# Side-chain replacements in a minibinder against a bacterial nucleotidyl transferase domain protein

The target is a bacterial protein containing a polymerase nucleotidyl transferase domain, and the sequence used here may be just one domain of it.

Target sequence: MTMNRRQIDTFFRVLAEQSNERVTILLTGAAAGAVWGHVRPSVDVDFAVQLRTGGKKSWEKVEAAIQRTVRLTGIQANYAEDIDRWGLITLLDYKRRTRPYRRFGLLQVRLLDPAYWSVGKMTRYLDPDVRDMVQVFKRQKVPAERLARLWGRALKKSPRSAALFQFRRQVEDFLQTHGSAIWGKKFDAGKTTRRFYRAAEITAP

The site of interest is mostly helical, with aromatic and aliphatic side chains lying among charged ones. The binder is a 70-residue miniprotein with three helices.

Starting binder: SEAEKVIKEAQDLIDSADVSSSDKYESIRKALVRLLDDSSTSPEDKQRLAEKLDELLDAYFRRRREAAAQ

Computed backbone of the complex, before any changes:
Amino acid sequence: MTMNRRQIDTFFRVLAEQSNERVTILLTGAAAGAVWGHVRPSVDVDFAVQLRTGGKKSWEKVEAAIQRTVRLTGIQANYAEDIDRWGLITLLDYKRRTRPYRRFGLLQVRLLDPAYWSVGKMTRYLDPDVRDMVQVFKRQKVPAERLARLWGRALKKSPRSAALFQFRRQVEDFLQTHGSAIWGKKFDAGKTTRRFYRAAEITAP
Amino acid sequence: SEAEKVIKEAQDLIDSADVSSSDKYESIRKALVRLLDDSSTSPEDKQRLAEKLDELLDAYFRRRREAAAQ
């Protein structure tokens, strides 16, 4: 039993008491890590809010309920109205790749798939993000081939920008530097990188 | 020009032992990206900036891999 999972459940139980809106909550970041048994403690609950019946007034009601929940529980929240504020993941079919976690009254709480979750980590690619990805991919047994295809699709769908050079280089670095630690002696970084290039529809350097 | 200055700073970092320093790398990377995304930057400067950014990324990740292998 982890303190982070208990805190997540407390937060959403109280939020359900504060809100009369039917919403879907998508756990992301460290909150998803806590459910998967991520070793780092979380100081806040990361999630996206997806409204079934939309509108600015409904969002304002949900946001007010979140703020009351933060005051009542002392548990901080890092949230957004939609996941599209989190970059490339919005270009993918991530909604079909979530699974139920728990329902609290009118709140349906779901988990983001670990491979889709990694798109945000790969985009930012700071040392803590890399460590998180290594641990999650090992613990959740995420196949390298699946990641290569997903990261490639994310890159393929992206607008052209300086960020594309950065994302490609980060994927190359991750596979070369960390792949064997995650997937063992049989892991072939070159082969997996070529799979990524094929999914991204780019020529190998 | 500003593009020439940042390109030179990036090249100096690439040539130095400090290219694997996250702070110096991040500072120069942000400057290159800012100029690349700036609409006032000429197409010629954008090409030079993009090439330098690619060189910087390659040098940074290569040096970090080499350090980790030690």
């Amino acid at each position: 039993m982890t303190m982070n999972r208990r805190q997540i459940d407390t937060f959403f139980r109280v939020l359900a008491e504060q809100s009369n809106e039917r919403v879907t909550i998508l756990l992301t970041g460290a909150a998803a890590g806590a459910v998967w048994g991520h070793v780092r403690p979380s100081v806040d609950v990361d999630f996206a809010v997806q409204l079934r019946t939309g509108g600015k007034k409904s969002w304002e009601k949900v946001e007010a309920a979140i703020q009351r929940t933060v005051r009542l529980t002392g548990i901080q929240a890092n949230y957004a109205e939609d996941i599209d504020r989190w970059g490339l993941i919005t270009l993918l079919d991530y909604k079909r790749r979530t699974r139920p976690y728990r329902r609290f009254g009118l709140l349906q709480v779901r988990l983001l798939d670990p491979a889709y979750w990694s798109v945000g980590k790969m985009t930012r690619y700071l040392d803590p993000d890399v460590r998180d990805m290594v641990q999650v991919f090992k613990r959740q047994k995420v196949p390298a081939e699946r990641l290569a295809r997903l990261w490639g699709r994310a890159l393929k769908k992206s607008p052209r920008s300086a960020a594309l050079f950065q994302f490609r280089r980060q994927v190359e670095d991750f596979l070369q530097t960390h792949g064997s630690a995650i997937w063992g002696k049989k892991f072939d970084a070159g082969k997996t990188t070529r799979r990524f290039y094929r999914a991204a529809e780019i020529t190998a350097p | 020009s500003e593009a020439e200055k940042v390109i030179k700073e990036a090249q100096d970092l690439i040539d130095s032992a400090d290219v694997s320093s996250s702070d110096k790398y991040e500072s120069i990377r942000k400057a290159l990206v800012r100029l690349l995304d700036d609409s006032s930057t000429s197409p010629e400067d954008k090409q030079r900036l993009a090439e330098k950014l690619d060189e910087l990324l390659d040098a940074y990740f290569r040096r970090r891999r080499e350090a980790a292998a030690q």

On the target, the site draws on two stretches of chain, one from R124 to V130 and the other from S161 to H178. All complexes and binding effects described here come from computation, and none has been measured.

## L57→F

The starting binder has no reliable placement on the target, so its L57, in helix 3, has no partner we can name. Replacing it with phenylalanine is computed to be about neutral. The larger ring leaves the placement just as uncertain, and the starting sequence remains the best design so far.

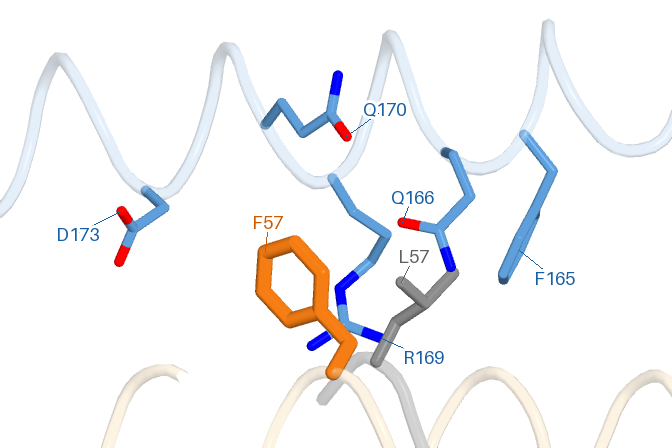
L57→F, with the old side chain in gray, the new one in orange, and target residues F165, Q166, R169, Q170 and D173 in blue. Each close-up shows one of several predicted models, with close polar atoms joined by dashes; some don't hold up in repeat predictions, and the text doesn't count them.

## D58→W

Next door, binder D58, also without defined contacts, becomes tryptophan. This mutant is predicted to bind worse. It trades a negative charge for a bulky ring, but with no dependable complex, contacts cannot explain the loss.

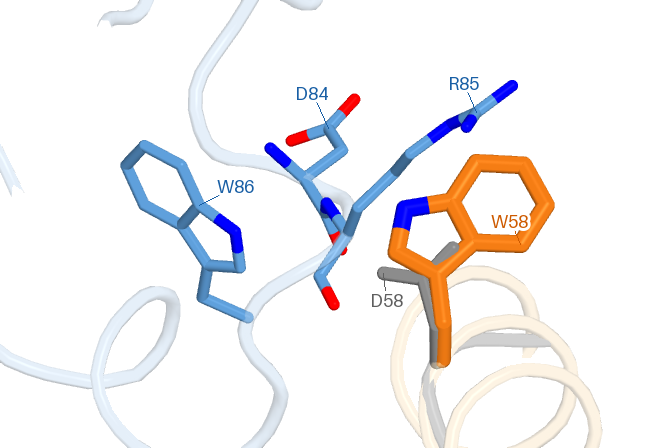
D58→W near target D84, R85 and W86, with the two binders superposed.

## R29→T + R64→N + R65→N

Three binder arginines with no assigned partners, one in helix 2 and two in helix 3, become shorter and neutral. The combination is computed to be unfavorable, and the docking stays unresolved. Lost positive charge could matter, as could the poorer helix propensity of threonine and asparagine.

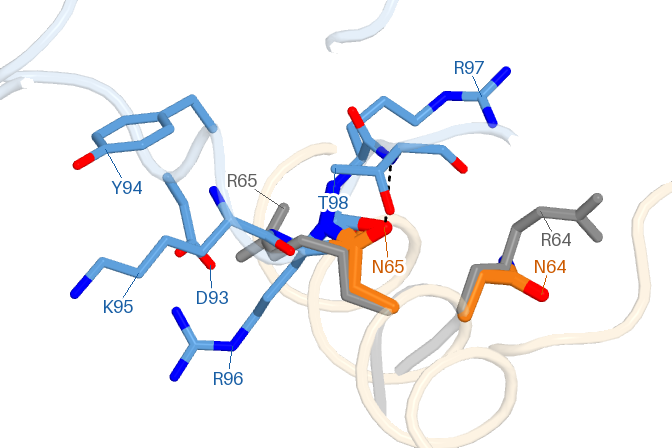
R64→N and R65→N on the superposed binders, beside target residues D93 through T98.

## E4→D

Binder E4, in helix 1 and with no known partner, is shortened by a methylene while keeping its charge. Predicted binding is essentially unchanged. This conservative replacement does nothing evident to settle the binder on the target, and it is not kept.

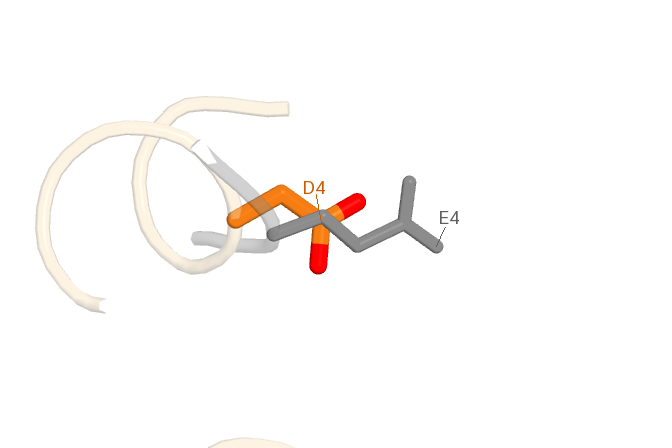
E4→D, with no target residue near enough to draw.

## R29→L + A50→S + R64→K

Here binder position 29 turns hydrophobic, position 50 gains a hydroxyl and position 64 swaps one cation for another. None of the old residues has established contacts. The mutant is predicted to bind worse than the start, and since it too lacks a trustworthy orientation, the cause remains open.

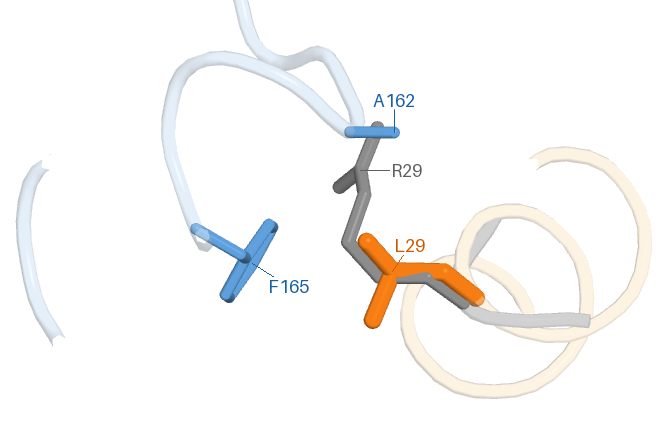
R29→L near target A162 and F165, with the binders overlaid.

## F61→S

Binder F61 in helix 3, its partners undefined, gives up its ring for a small polar side chain. The replacement is computed to be unfavorable. Losing hydrophobic surface is a plausible reason, though there is no reliable interface to check that against.

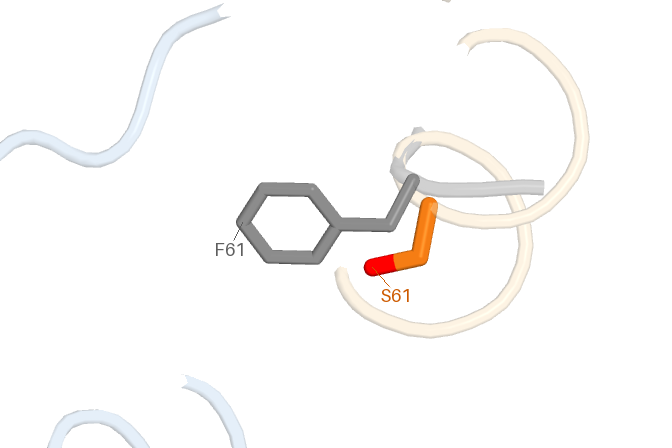
F61→S on the overlaid binders, with no target residue within drawing distance.

## D37→Y

In helix 2, binder D37, which has no assignable contacts, becomes tyrosine. The mutant is predicted to bind worse. Its position on the target is still ambiguous, so the model offers no structural explanation.

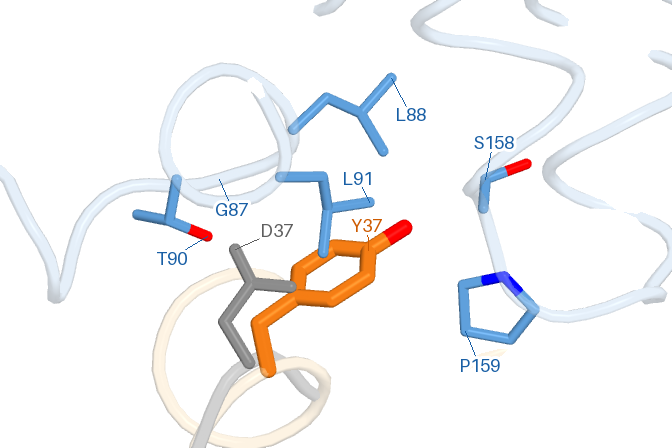
D37→Y near target G87, L88, T90, L91, S158 and P159, with the binders superposed.

## D37→I + L53→D + R64→K

This mutant removes a carboxylate from binder helix 2, adds one to helix 3 and again puts lysine at position 64, all at positions without defined partners. The set is computed to be unfavorable and yields no convincing complex. Aspartate is a poor substitute for a helical leucine, but its effect cannot be separated from the others.

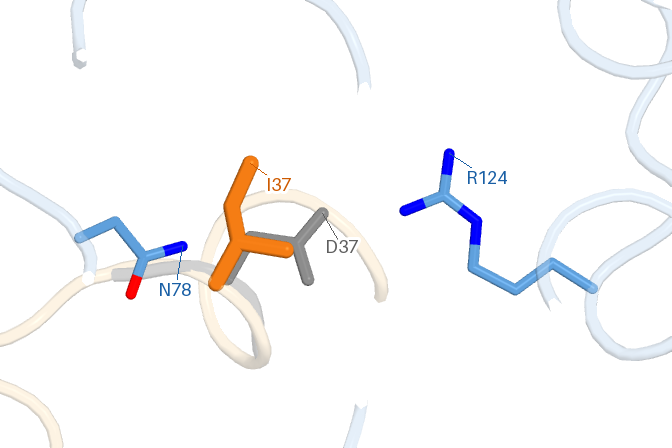
D37→I on the superposed binders, near target N78 and R124.

## A50→E + L57→R + R65→N

Along binder helix 3, two nonpolar residues become charged and an arginine becomes neutral, again with no prior contacts to go on. The mutant is predicted to bind worse, leaving the start as the best design so far. The new charges may interrupt a hydrophobic face, although the uncertain docking makes that a guess.

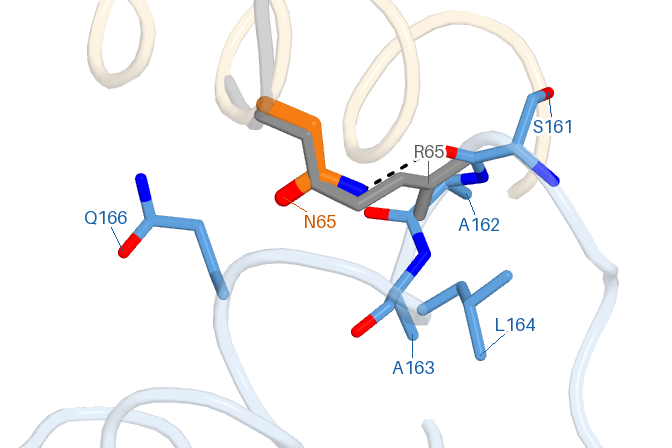
R65→N beside target S161, A162, A163, L164 and Q166, with the binders overlaid.

## A50→F

Binder A50, a lone methyl with no identified partner, now becomes phenylalanine. This mutant is predicted to bind better and becomes the best design so far.

For the first time the binder has a well-defined placement, with F50 resting against target F165. The likely reason is that a ring can reach and cover an aromatic surface that alanine cannot. Serine and glutamate, tried here in combinations, offer no comparable nonpolar surface.

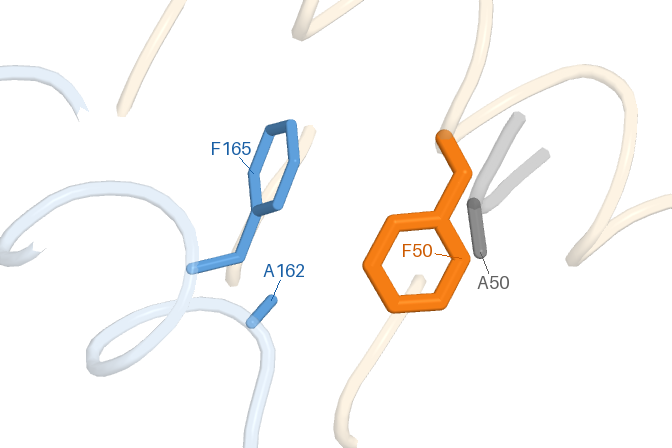
A50→F with target A162 and F165.

## F50→Y

Working from that design, a hydroxyl is added to binder F50, the ring that lies against target F165. The replacement is computed to be roughly neutral, and phenylalanine stays.

Y50 keeps F165, extends to target S161 and A162, and hydrogen-bonds to the A162 backbone. Meanwhile binder D37 loses its own hydrogen bond to the backbone of that residue. The gain and loss may cancel, while the aromatic contact is common to both designs.

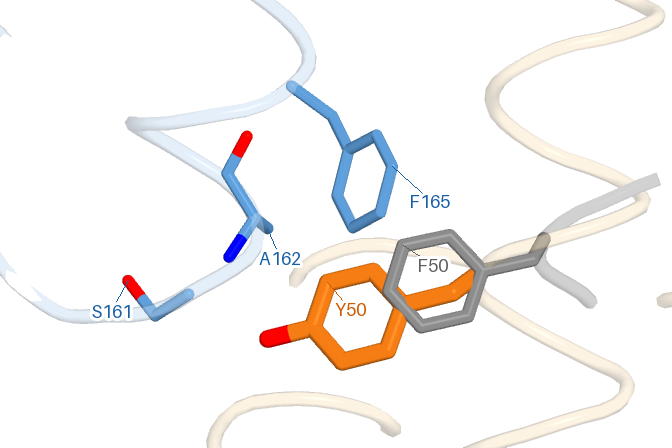
F50→Y with target S161, A162 and F165.

## V33→A + D54→P + D58→K

Binder V33 touches target A162. Binder D54 lies against F165, and both D54 and D58 form salt bridges with target R169. With alanine, proline and lysine in their places, the mutant is predicted to bind far worse.

The defined placement disappears. Both acidic partners of R169 are gone, and one is now a like charge. Proline probably also distorts helix 3, while alanine offers less surface to A162. Any or all of these could account for the loss.

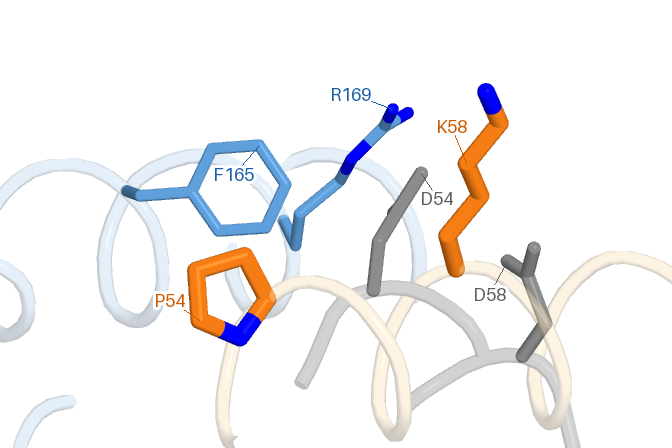
D54→P and D58→K with target F165 and R169.

## E26→Q + R29→M + L53→F

In binder helix 2, E26 contacts target L126, and R29 both leans on and hydrogen-bonds to target Q166. In helix 3, L53 touches target F165. Replacing them with glutamine, methionine and phenylalanine is computed to be strongly favorable, and all three join F50 in the best design so far.

Q26 now reaches target R124 as well as L126. M29 stays against Q166 without the hydrogen bond, and F53 spreads across A162, F165 and Q166. Unchanged binder residues gain contacts too: S22 with target L126, V33 with A163, and D37 with S161.

This suggests that helix 2 seats more snugly. The larger ring may fill space around F165, and neutral side chains at 26 and 29 should be cheaper to bury than charged ones. Since the replacements arrive together, the credit belongs to the set.

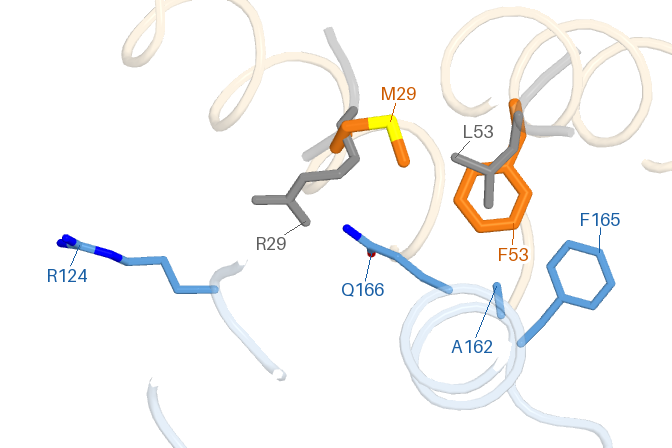
L53→F and R29→M with target R124, A162, F165 and Q166.

## E9→Q

Binder E9, in helix 1, makes no persistent contact with the target. Converting it to the amide leaves predicted binding about the same, and the change is not kept. Q9 finds no regular partner either, presumably because this position lies outside the interface.

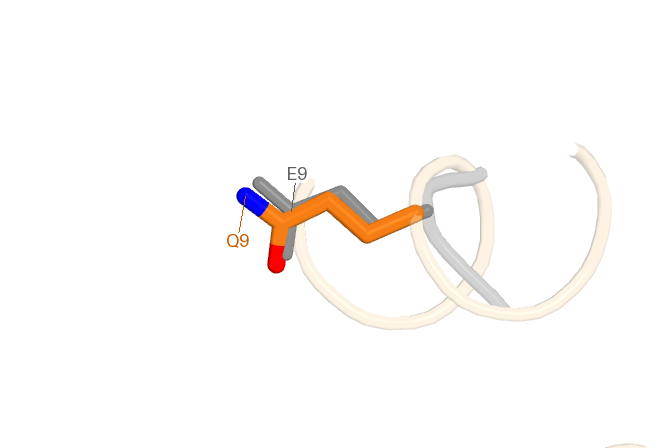
E9→Q, with no target residue close enough to show.

## F61→L + R64→I + R65→F

Toward the end of binder helix 3, F61 nestles among target Y125, R169, Q170 and D173. Binder R64 forms a salt bridge with D127, touches V130 and hydrogen-bonds to H178, while binder R65 pairs with D173 and rests on T177. Changing them to leucine, isoleucine and phenylalanine is computed to be strongly unfavorable.

The binder no longer docks in a dependable way. Nonpolar side chains cannot stand in for the arginines opposite the target's aspartates, and leucine probably fills the space of F61 less well. How the loss divides among the three is unknown.

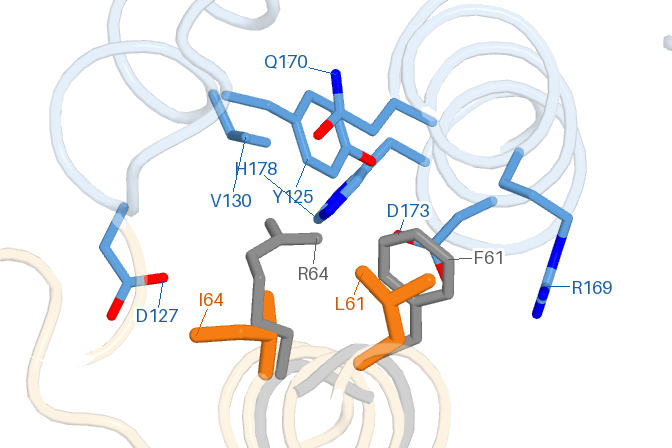
F61→L and R64→I on the superposed binders, with target Y125, D127, V130, R169, Q170, D173 and H178.

## L57→Q

In the best design so far, binder L57 sits against target F165, Q166 and R169. With glutamine there, the mutant is predicted to bind about equally well, and leucine is retained.

Q57 keeps only the contact with R169. Elsewhere, binder Y25 leaves target L126, F53 leaves A162, and Y60 loses its hydrogen bond to the Y125 backbone. In return, binder S22 meets target D127 and hydrogen-bonds to its backbone, and Q26 bonds to the backbone of R124. The interface seems to adjust enough to make up for the lost packing.

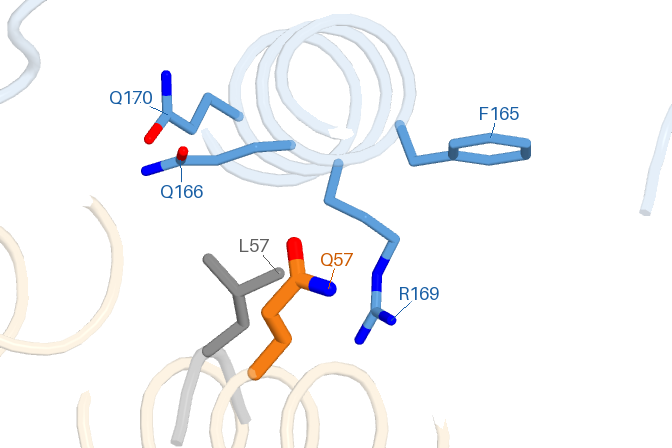
L57→Q with target F165, Q166, R169 and Q170.

## D15→N + L36→I + L57→Q

The same replacement of binder L57 now comes with two conservative ones. Binder D15, in helix 1, has no lasting target contact, and L36, in helix 2, touches target A162. The combination is computed to make little difference and is not carried forward.

N15 remains out of contact, I36 still touches A162, and Q57 again keeps only R169. The gains at binder S22 and Q26 recur, as do the losses at Y25 and Y60. This time binder D54 also loses its salt bridge to R169, which suggests that this pairing is dispensable in this setting, perhaps because D58 remains.

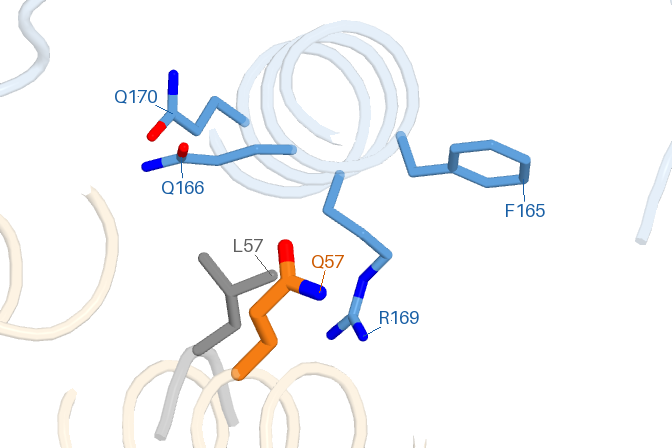
L57→Q in the triple mutant, with target F165, Q166, R169 and Q170.

## D37→E + F53→I + Y60→R

Binder D37 lies against target S161 and A162, hydrogen-bonding to the serine and to the alanine's backbone. Binder F53 covers A162, F165 and Q166, and binder Y60 hydrogen-bonds to the backbones of Y125 and D127 and to the D127 side chain. With glutamate, isoleucine and arginine at these positions, the mutant is predicted to bind far worse.

E37 preserves the hydrogen bonds but not the close packing, I53 reaches only F165, and R60 exchanges the tyrosine's hydrogen bonds for a salt bridge with D127. Binder V33 also loses target A163, and R64 loses its bond to H178. The new ion pair apparently cannot compensate for a looser fit, though no single replacement can be blamed.

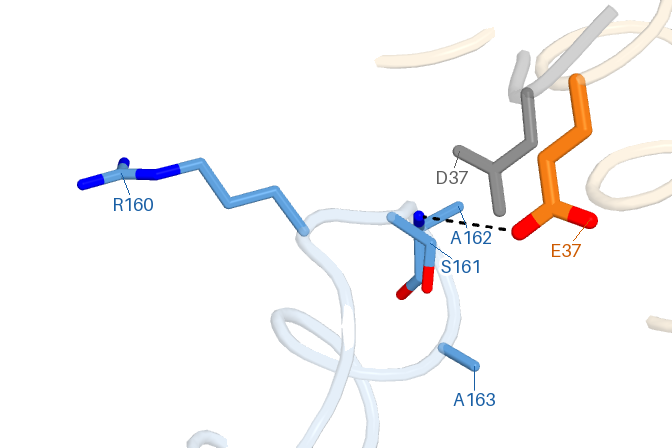
D37→E with target R160, S161, A162 and A163.

## The design with E26→Q + R29→M + A50→F + L53→F

The best design overall carries these four replacements. It is predicted to bind far better than the start, through a confidently modelled interface formed by helices 2 and 3.

Final binder: SEAEKVIKEAQDLIDSADVSSSDKYQSIMKALVRLLDDSSTSPEDKQRLFEKFDELLDAYFRRRREAAAQ

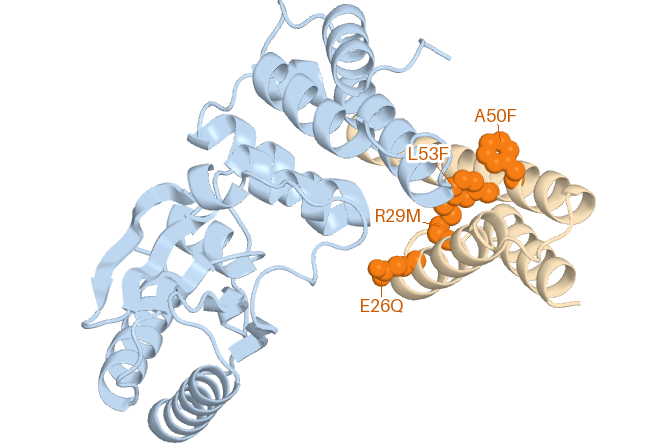
The whole final complex, with the target in pale blue, the binder in pale orange and the side chains that differ from the start as orange spheres.

## What this target wants from a binder

The predictions favor aromatic packing around target F165. The clearest evidence is at binder position 50, where phenylalanine alone gives a defined complex and tyrosine does about as well. Phenylalanine at 53, spanning target A162, F165 and Q166, is favored together with neutral Q26 and M29, although their separate contributions are unknown. Aliphatic side chains at binder 33 and 36 cover target A162, a short carboxylate at 37 fits against S161 and A162, and binder S22, Y25 and Q26 gather around target L126.

Farther along helix 3, the favored design combines rings with complementary charges. Binder D54 and D58 face target R169, while R64 and R65 face target D127 and D173. Binder Y60 supplies hydrogen bonds to Y125 and D127, and F61 lies between Y125 and the helix bearing R169. Support for these roles comes mostly from the modelled contacts and from combined replacements.

The predictions disfavor combinations that strip away those charge pairs, put proline in helix 3, or replace the rings at 53, 60 and 61. They tolerate glutamine at 57, isoleucine at 36 and conservative changes in helix 1, but gain nothing from them. An added hydrogen bond or salt bridge is no guarantee of better predicted binding, so each is best weighed against the contacts lost elsewhere.